Designing an antibody against neurotrophin-3

The target is human neurotrophin-3: YAEHKSHRGEYSVCDSESLWVTDKSSAIDIRGHQVTVLGEIKTGNSPVKQYFYETRCKEARPVKNGCRGIDDKHWNSQCKTSQTYVRALTSENNKLVGWRWIRIDTSCVCALSRKIGRT

The starting antibody Fv has heavy (HC) and light (LC) chains, each numbered sequentially: VH: QITLKESGPTLVKPTQTLTLTCTVSGFSVTSQLVNWIRQPPGKALEWLGVILLNDQKHYNAAFMSRLTITKDNSKNQVVLTMNNMDPVDTATYYCARTNIESSSEYFDYWGQGTLVTVSS VL: DIQMTQSPSSLSASVGDRVTITCKASQDIIYFLAWYQQKPGKAPKLLIYDTSNRFTGVPDRFSGSGYGTDFTFTISSLQPEDIATYFCQQLFSEPLTFGQGTKLEIK

Computed backbone of the complex, before any changes:
Amino acid sequence: YAEHKSHRGEYSVCDSESLWVTDKSSAIDIRGHQVTVLGEIKTGNSPVKQYFYETRCKEARPVKNGCRGIDDKHWNSQCKTSQTYVRALTSENNKLVGWRWIRIDTSCVCALSRKIGRT
Amino acid sequence: QITLKESGPTLVKPTQTLTLTCTVSGFSVTSQLVNWIRQPPGKALEWLGVILLNDQKHYNAAFMSRLTITKDNSKNQVVLTMNNMDPVDTATYYCARTNIESSSEYFDYWGQGTLVTVSS
Amino acid sequence: DIQMTQSPSSLSASVGDRVTITCKASQDIIYFLAWYQQKPGKAPKLLIYDTSNRFTGVPDRFSGSGYGTDFTFTISSLQPEDIATYFCQQLFSEPLTFGQGTKLEIK
Repeated sequence: YAEHKSHRGEYSVCDSESLWVTDKSSAIDIRGHQVTVLGEIKTGNSPVKQYFYETRCKEARPVKNGCRGIDDKHWNSQCKTSQTYVRALTSENNKLVGWRWIRIDTSCVCALSRKIGRT
Repeated sequence: QITLKESGPTLVKPTQTLTLTCTVSGFSVTSQLVNWIRQPPGKALEWLGVILLNDQKHYNAAFMSRLTITKDNSKNQVVLTMNNMDPVDTATYYCARTNIESSSEYFDYWGQGTLVTVSS
Repeated sequence: DIQMTQSPSSLSASVGDRVTITCKASQDIIYFLAWYQQKPGKAPKLLIYDTSNRFTGVPDRFSGSGYGTDFTFTISSLQPEDIATYFCQQLFSEPLTFGQGTKLEIK
């Protein structure tokens, strides 16, 4: 959600949402392979569920022409979810259980490109 | 043949910045991970950090404020920079590989190490 | 941080002896533990990963076992070339941490 104006006149360029993903069952690892994400980690006497805190864009274009506050005469703009790697307990081919670096949604950023032919 | 080799100064004065370079052969820094580890004389090994394929960095929090790990893909090198060196930072510094094709995590190949002494 | 404590810190044994080294984690690490051998002036060498799996080229006399917090490394019949320092490493959580090492000598 966009920030309140009382934040010294600062506005979010993109709107994001953060959530705990409690049911992730597959992911793309650092090799680019799809792996199965295990729902829990056995620790001591009780298993602990494997949850991921993810942040993503609510929408690619919060205003008509893209990101808020971008000069749309000179720039194409779009809010894009970016990803980071986290270690997660996974399996591959239902046999190879191990820690792997997987991609999760981590932020929402405005991506800019210059408009061609506008001077 | 997979090899890693640490290079850089062996003597550093207190407060100076240490820069060590790990040069690797037999694999690419664009396809496998390189970690930095150190061993103070007579003490346990200490993991310093790792740089991922996309340049994302994971540092041991104990060193995070002074530590930077970077890559030079064209030279097949990983560089450790540690600011504000102190005599307690005297150690043998190693680089070591994580093979991301393995289903298990471990350091399969290590460099020979370089002893860095921090003294006046 | 997960502390890894090895026992003993040093030991002497004869060729042919069964040697046992233990490693204790300060919290549950499941089976994410490796064992390394380091000879004086040389780089560490991986022997065992995931508690019990021998790395490629590692002789059968080296083995590991354990789960949770208590882990054991065994050399079934000590050979002269096994003189080294041995240490464990947990790979469950960052920062990755190592045991202080066990120096093994031949009588």

All structures and effects described here are a model's predictions, plausible but untested by experiment.

1. What happens with Q to E at HC position 56, I to P at HC 100 and F to L at LC 92? Predicted binding is weaker than for the parent, here the starting design. The pose shifts: HC E56 loses target Y85, HC P100 loses target I30, and the smaller LC L92 no longer reaches target I41. Any of these losses could contribute.

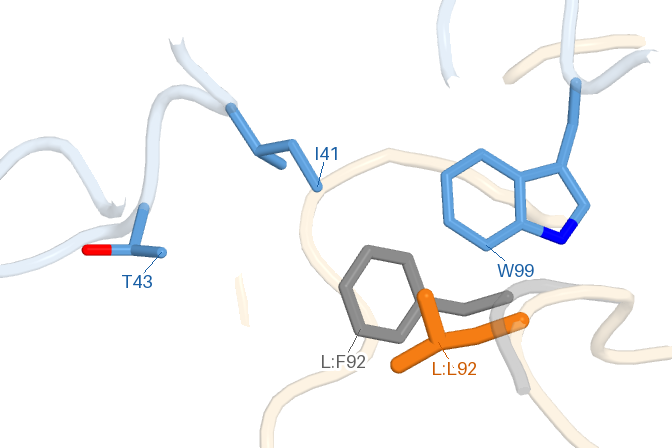
F to L at LC 92 near target I41, T43 and W99, with the old side chain gray, the new one orange and the target blue. The close-ups each come from a single predicted structure, whose polar contacts are dashed; the description keeps to bonds found in a majority of the models.

2. How do N to D at HC 54 and H to Y at HC 58 fare? Predicted affinity is about the same, so the parent stays. Both positions keep their aromatic neighbours, target Y85 and W101 respectively. HC Y58 adds a hydrogen bond to target Y85's backbone, perhaps offset by LC F92 losing its bond to target R87.

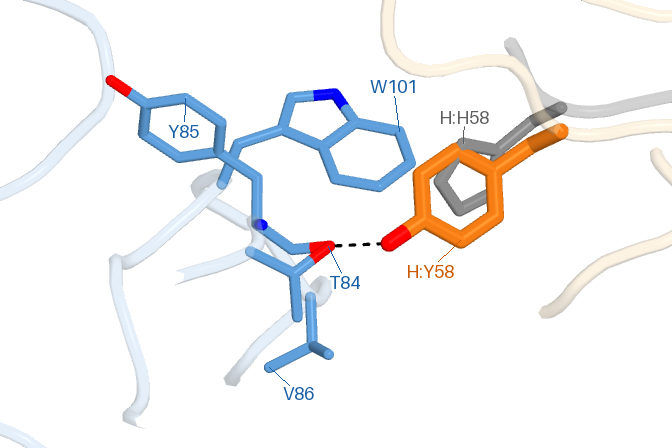
H to Y at HC 58, with target T84, Y85 and W101.

3. What about I to L at HC 100, D to L at LC 28 and E to A at LC 94? The variant comes out roughly level in the prediction and is not kept. HC L100 lies against target I30 and R31 as isoleucine does, adding a backbone hydrogen bond. LC L28 still touches target T43 but loses the bond to target G44, while LC 94 gives up only glancing contacts.

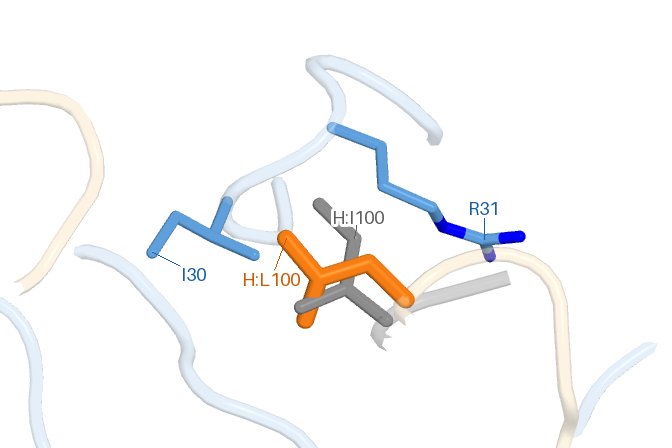
I to L at HC 100, with target I30 and R31.

4. What follows from Q to L at HC 56 and S to E at HC 103? This is a far poorer predicted binder, with no reliable placement on the target. Leucine cannot make glutamine's side-chain hydrogen bonds near target T84 and Y85, and glutamate puts a charge where serine touches nonpolar target L96. Either could be responsible.

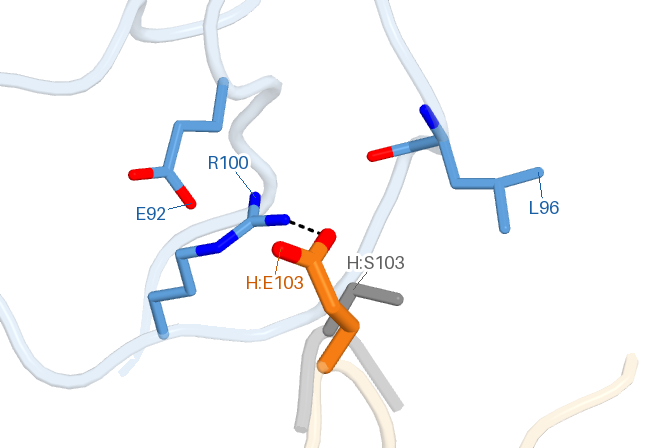
S to E at HC 103, with target E92, L96 and R100.

5. How does Q to E at HC 56 do alongside S to N at HC 104? It comes out ahead in the prediction and becomes the parent. HC E56 keeps the hydrogen bonds to target T84 and Y85 and settles against the threonine. HC N104 makes no steady contact, but its neighbours gain bonds, HC S103 to target W99's backbone and HC E105 to target W101, suggesting a better-seated loop.

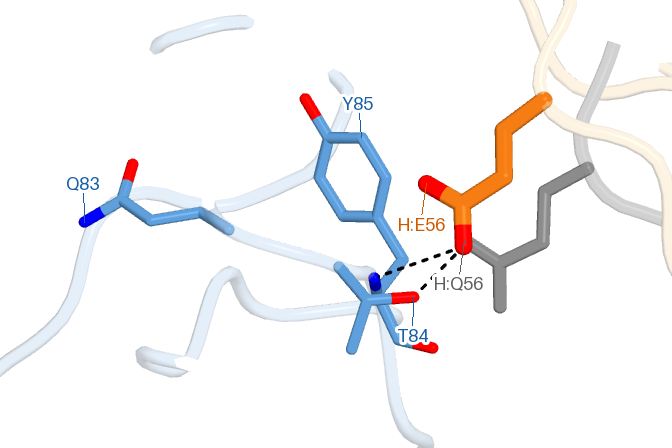
Q to E at HC 56, with target Q83, T84 and Y85.

6. What comes of H to R at HC 58, I to Q at LC 30 and P to T at LC 95? Predicted affinity is higher, and all three mutations carry forward. The long HC R58 stays against target W101 while hydrogen bonding to target T84 and Y85. LC Q30 trades nonpolar contacts for a bond to target K42's backbone, and LC T95 has no lasting contact. HC N104 now bonds to target W99's backbone. No single mutation can be credited.

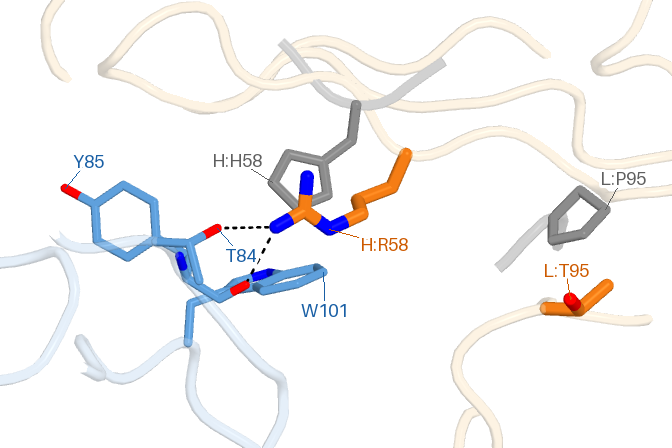
H to R at HC 58 and P to T at LC 95, with target T84, Y85 and W101.

7. What if the only mutation is N to S at HC 104? Predicted binding is far weaker. Asparagine holds target W99's backbone through both its main chain and its side chain, whereas serine makes no steady contact. The longer amide probably fastens the loop to this target strand.

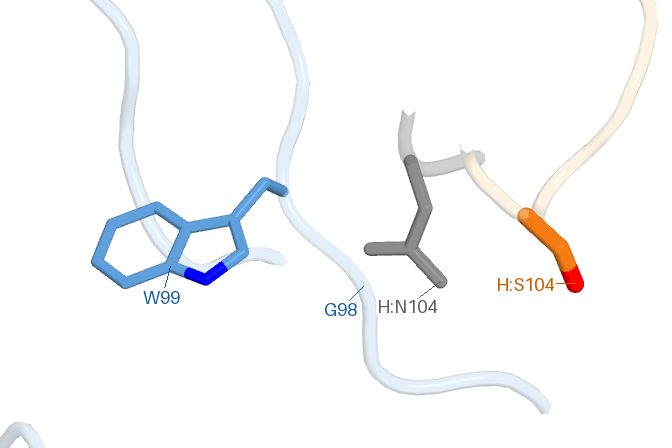
N to S at HC 104, with target G98 and W99.

8. Where do N to Y at HC 54, E to N at HC 56 and I to Y at HC 100 lead? The variant comes out far behind in the prediction, without a trustworthy pose. The tyrosines may crowd target Y85, I30 and R31, or the shorter HC N56 may fall short of target T84.

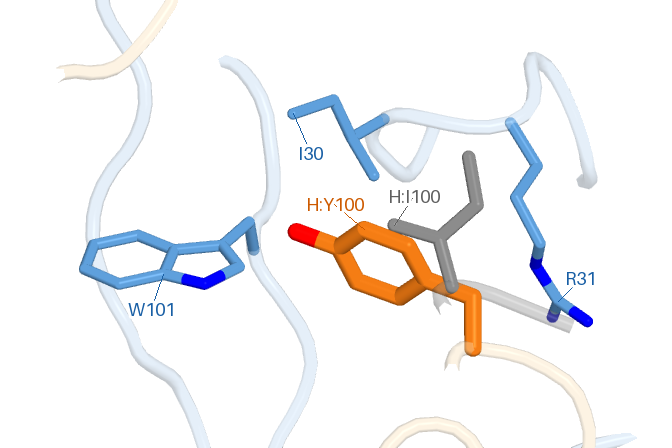
I to Y at HC 100, with target I30, R31 and W101.

9. What does L to K at HC 52 do alone? Predicted affinity is far lower, and the model cannot place the antibody with confidence. Leucine nestles against the rings of target Y85 and W101, where burying a charge is probably costly.

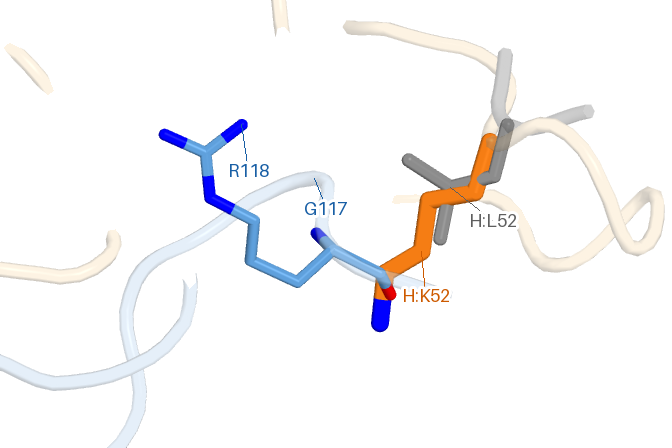
L to K at HC 52, with the parent overlaid on the new pose and target G117 and R118 drawn.

10. How about N to D at HC 99 with N to S at LC 53? The result is a poorer predicted binder. Neither position steadily touches the target before or after, so direct contacts do not explain it. The effect may be indirect, since HC S103 loses contact with target G98 and R100.

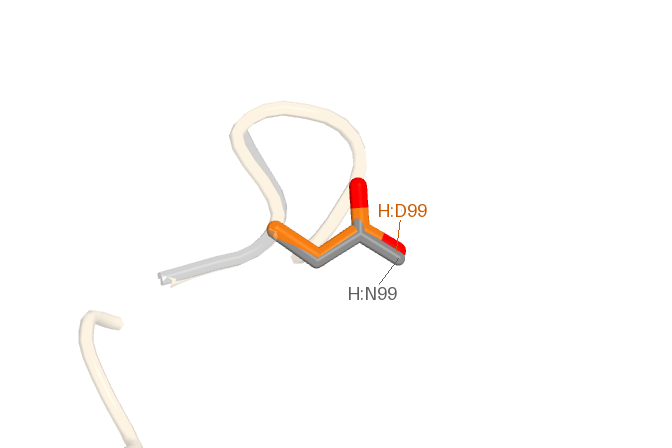
N to D at HC 99, with no target residue close enough to draw.

11. What is the effect of Q to I at LC 30 and E to D at LC 94? Predicted binding is essentially unchanged, and the parent stays. LC I30 rests against target K42 instead of bonding to its backbone. LC D94 exchanges close contact with target R87 and W101 for a salt bridge to that arginine. The trades appear to balance.

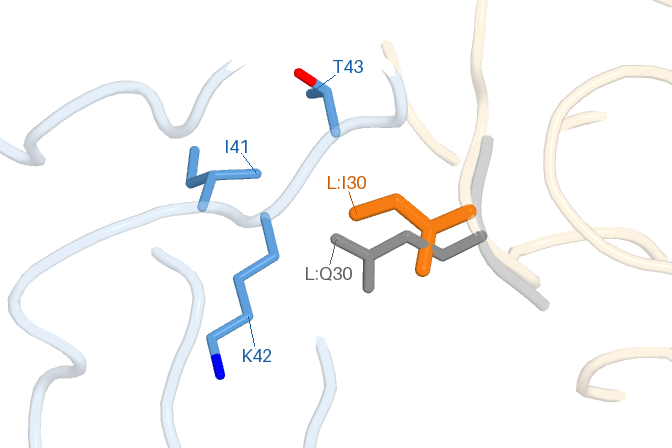
Q to I at LC 30, with target I41, K42 and T43.

12. What happens with R to I at HC 58, N to F at HC 104 and S to W at LC 93? Predicted affinity is much lower, and no dependable pose emerges. Both HC mutations remove side chains that hydrogen bond to the target's backbone, while LC W93 adds bulk near target R87. Their shares cannot be separated.

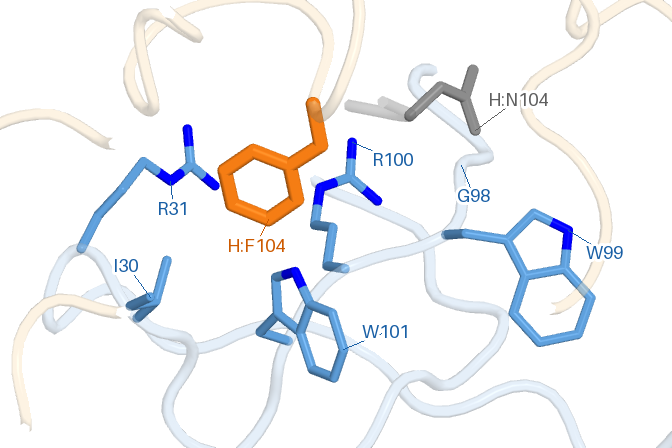
N to F at HC 104, with target G98, W99, R100 and W101.

13. How do N to T at HC 104, D to K at LC 28 and S to R at LC 93 compare with the parent? They come out far behind in the prediction. HC T104 keeps the bonds to target W99 and adds contacts, so the cause may lie elsewhere. LC K28 loses the bond to target G44's backbone, and LC R93 brings a like charge near target R87, though it only grazes it.

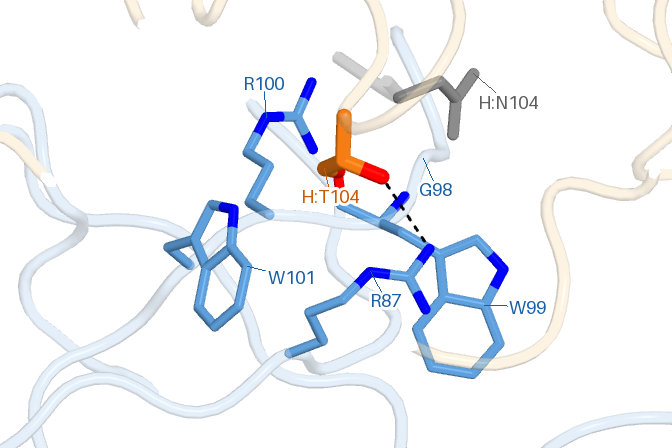
N to T at HC 104, with target R87, W99 and R100.

14. What about L to V at HC 52 with Q to Y at LC 30? Predicted binding is much weaker. Their own contacts do not explain this: HC V52 still meets target Y85 and W101, and LC Y30 still bonds to target K42. Knock-on changes may matter, as HC E56 loses its bond to target Y85, while HC R58 loses its bond to target T84 and approaches the similarly charged target R87.

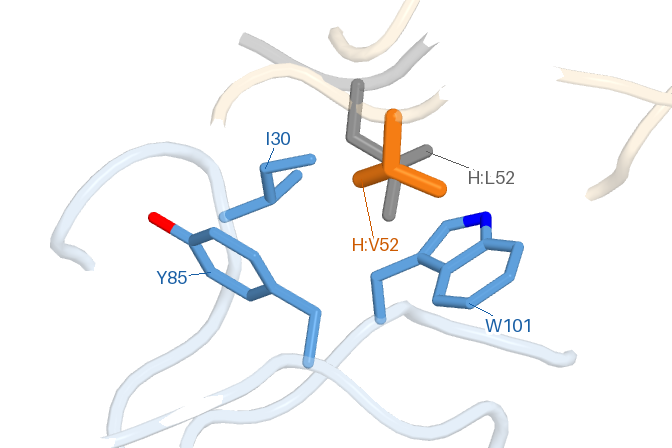
L to V at HC 52, with target I30, Y85 and W101.

15. What do I to P at HC 100 and F to L at LC 92 do in the current parent? They make a far poorer predicted binder whose placement is uncertain. HC I100 covers target I30 and R31, and the LC F92 ring spans target I41, T43 and W99. Proline may distort its loop, and leucine may fill the ring's space poorly.

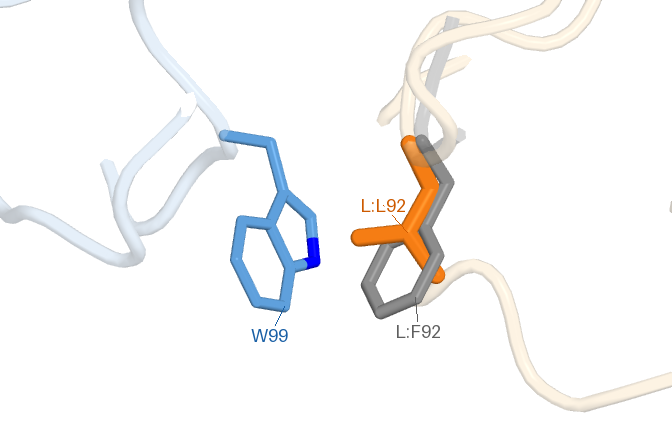
F to L at LC 92 near target W99, with the parent overlaid on the new pose.

16. What does Y to P at LC 31 do alone? It comes out slightly ahead in the prediction and is kept. Tyrosine's hydrogen bond to target V97's backbone disappears and proline makes no steady contact, so the contacts do not explain the gain. Proline might stiffen the loop in a useful shape.

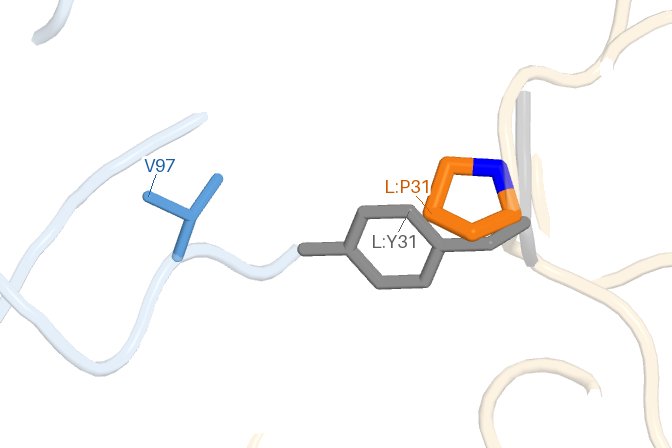
Y to P at LC 31, with target V97.

The best design comes from round 16 and carries HC E56, R58 and N104 with LC Q30, P31 and T95. It is a far better predicted binder than the start, with a moderately confident modelled interface.

Its sequence is: VH: QITLKESGPTLVKPTQTLTLTCTVSGFSVTSQLVNWIRQPPGKALEWLGVILLNDEKRYNAAFMSRLTITKDNSKNQVVLTMNNMDPVDTATYYCARTNIESSNEYFDYWGQGTLVTVSS VL: DIQMTQSPSSLSASVGDRVTITCKASQDIQPFLAWYQQKPGKAPKLLIYDTSNRFTGVPDRFSGSGYGTDFTFTISSLQPEDIATYFCQQLFSETLTFGQGTKLEIK

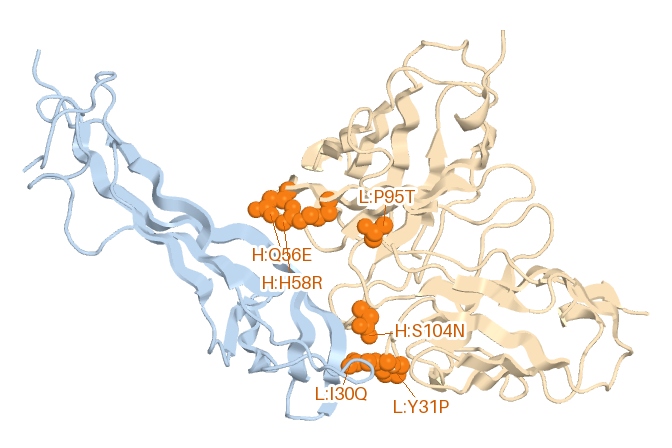
The final complex, with the target pale blue, the antibody pale orange and side chains that differ from the start as orange spheres.

Against this target, the predictions favor polar side chains that reach exposed strand backbone. The clearest case is asparagine at HC 104, facing target W99. Glutamate at HC 56 and arginine at HC 58 play a similar role around target T84 and Y85, though neither is tested alone.

They also favor nonpolar cover: leucine at HC 52 against target Y85 and W101, isoleucine or leucine at HC 100 against target I30, and phenylalanines at LC 32 and 92 around target W99. Acidic HC E101 and E105 pair with target R31 and R87, while LC D28 bonds to target G44. LC 30 and 94 appear more tolerant, and proline is slightly preferred at LC 31.

The predictions disfavor lysine at HC 52 and serine at HC 104. Combined mutations suggest, less firmly, avoiding proline or tyrosine at HC 100, leucine at LC 92, purely nonpolar side chains at HC 56 and 58, and positive charges at LC 28 and 93.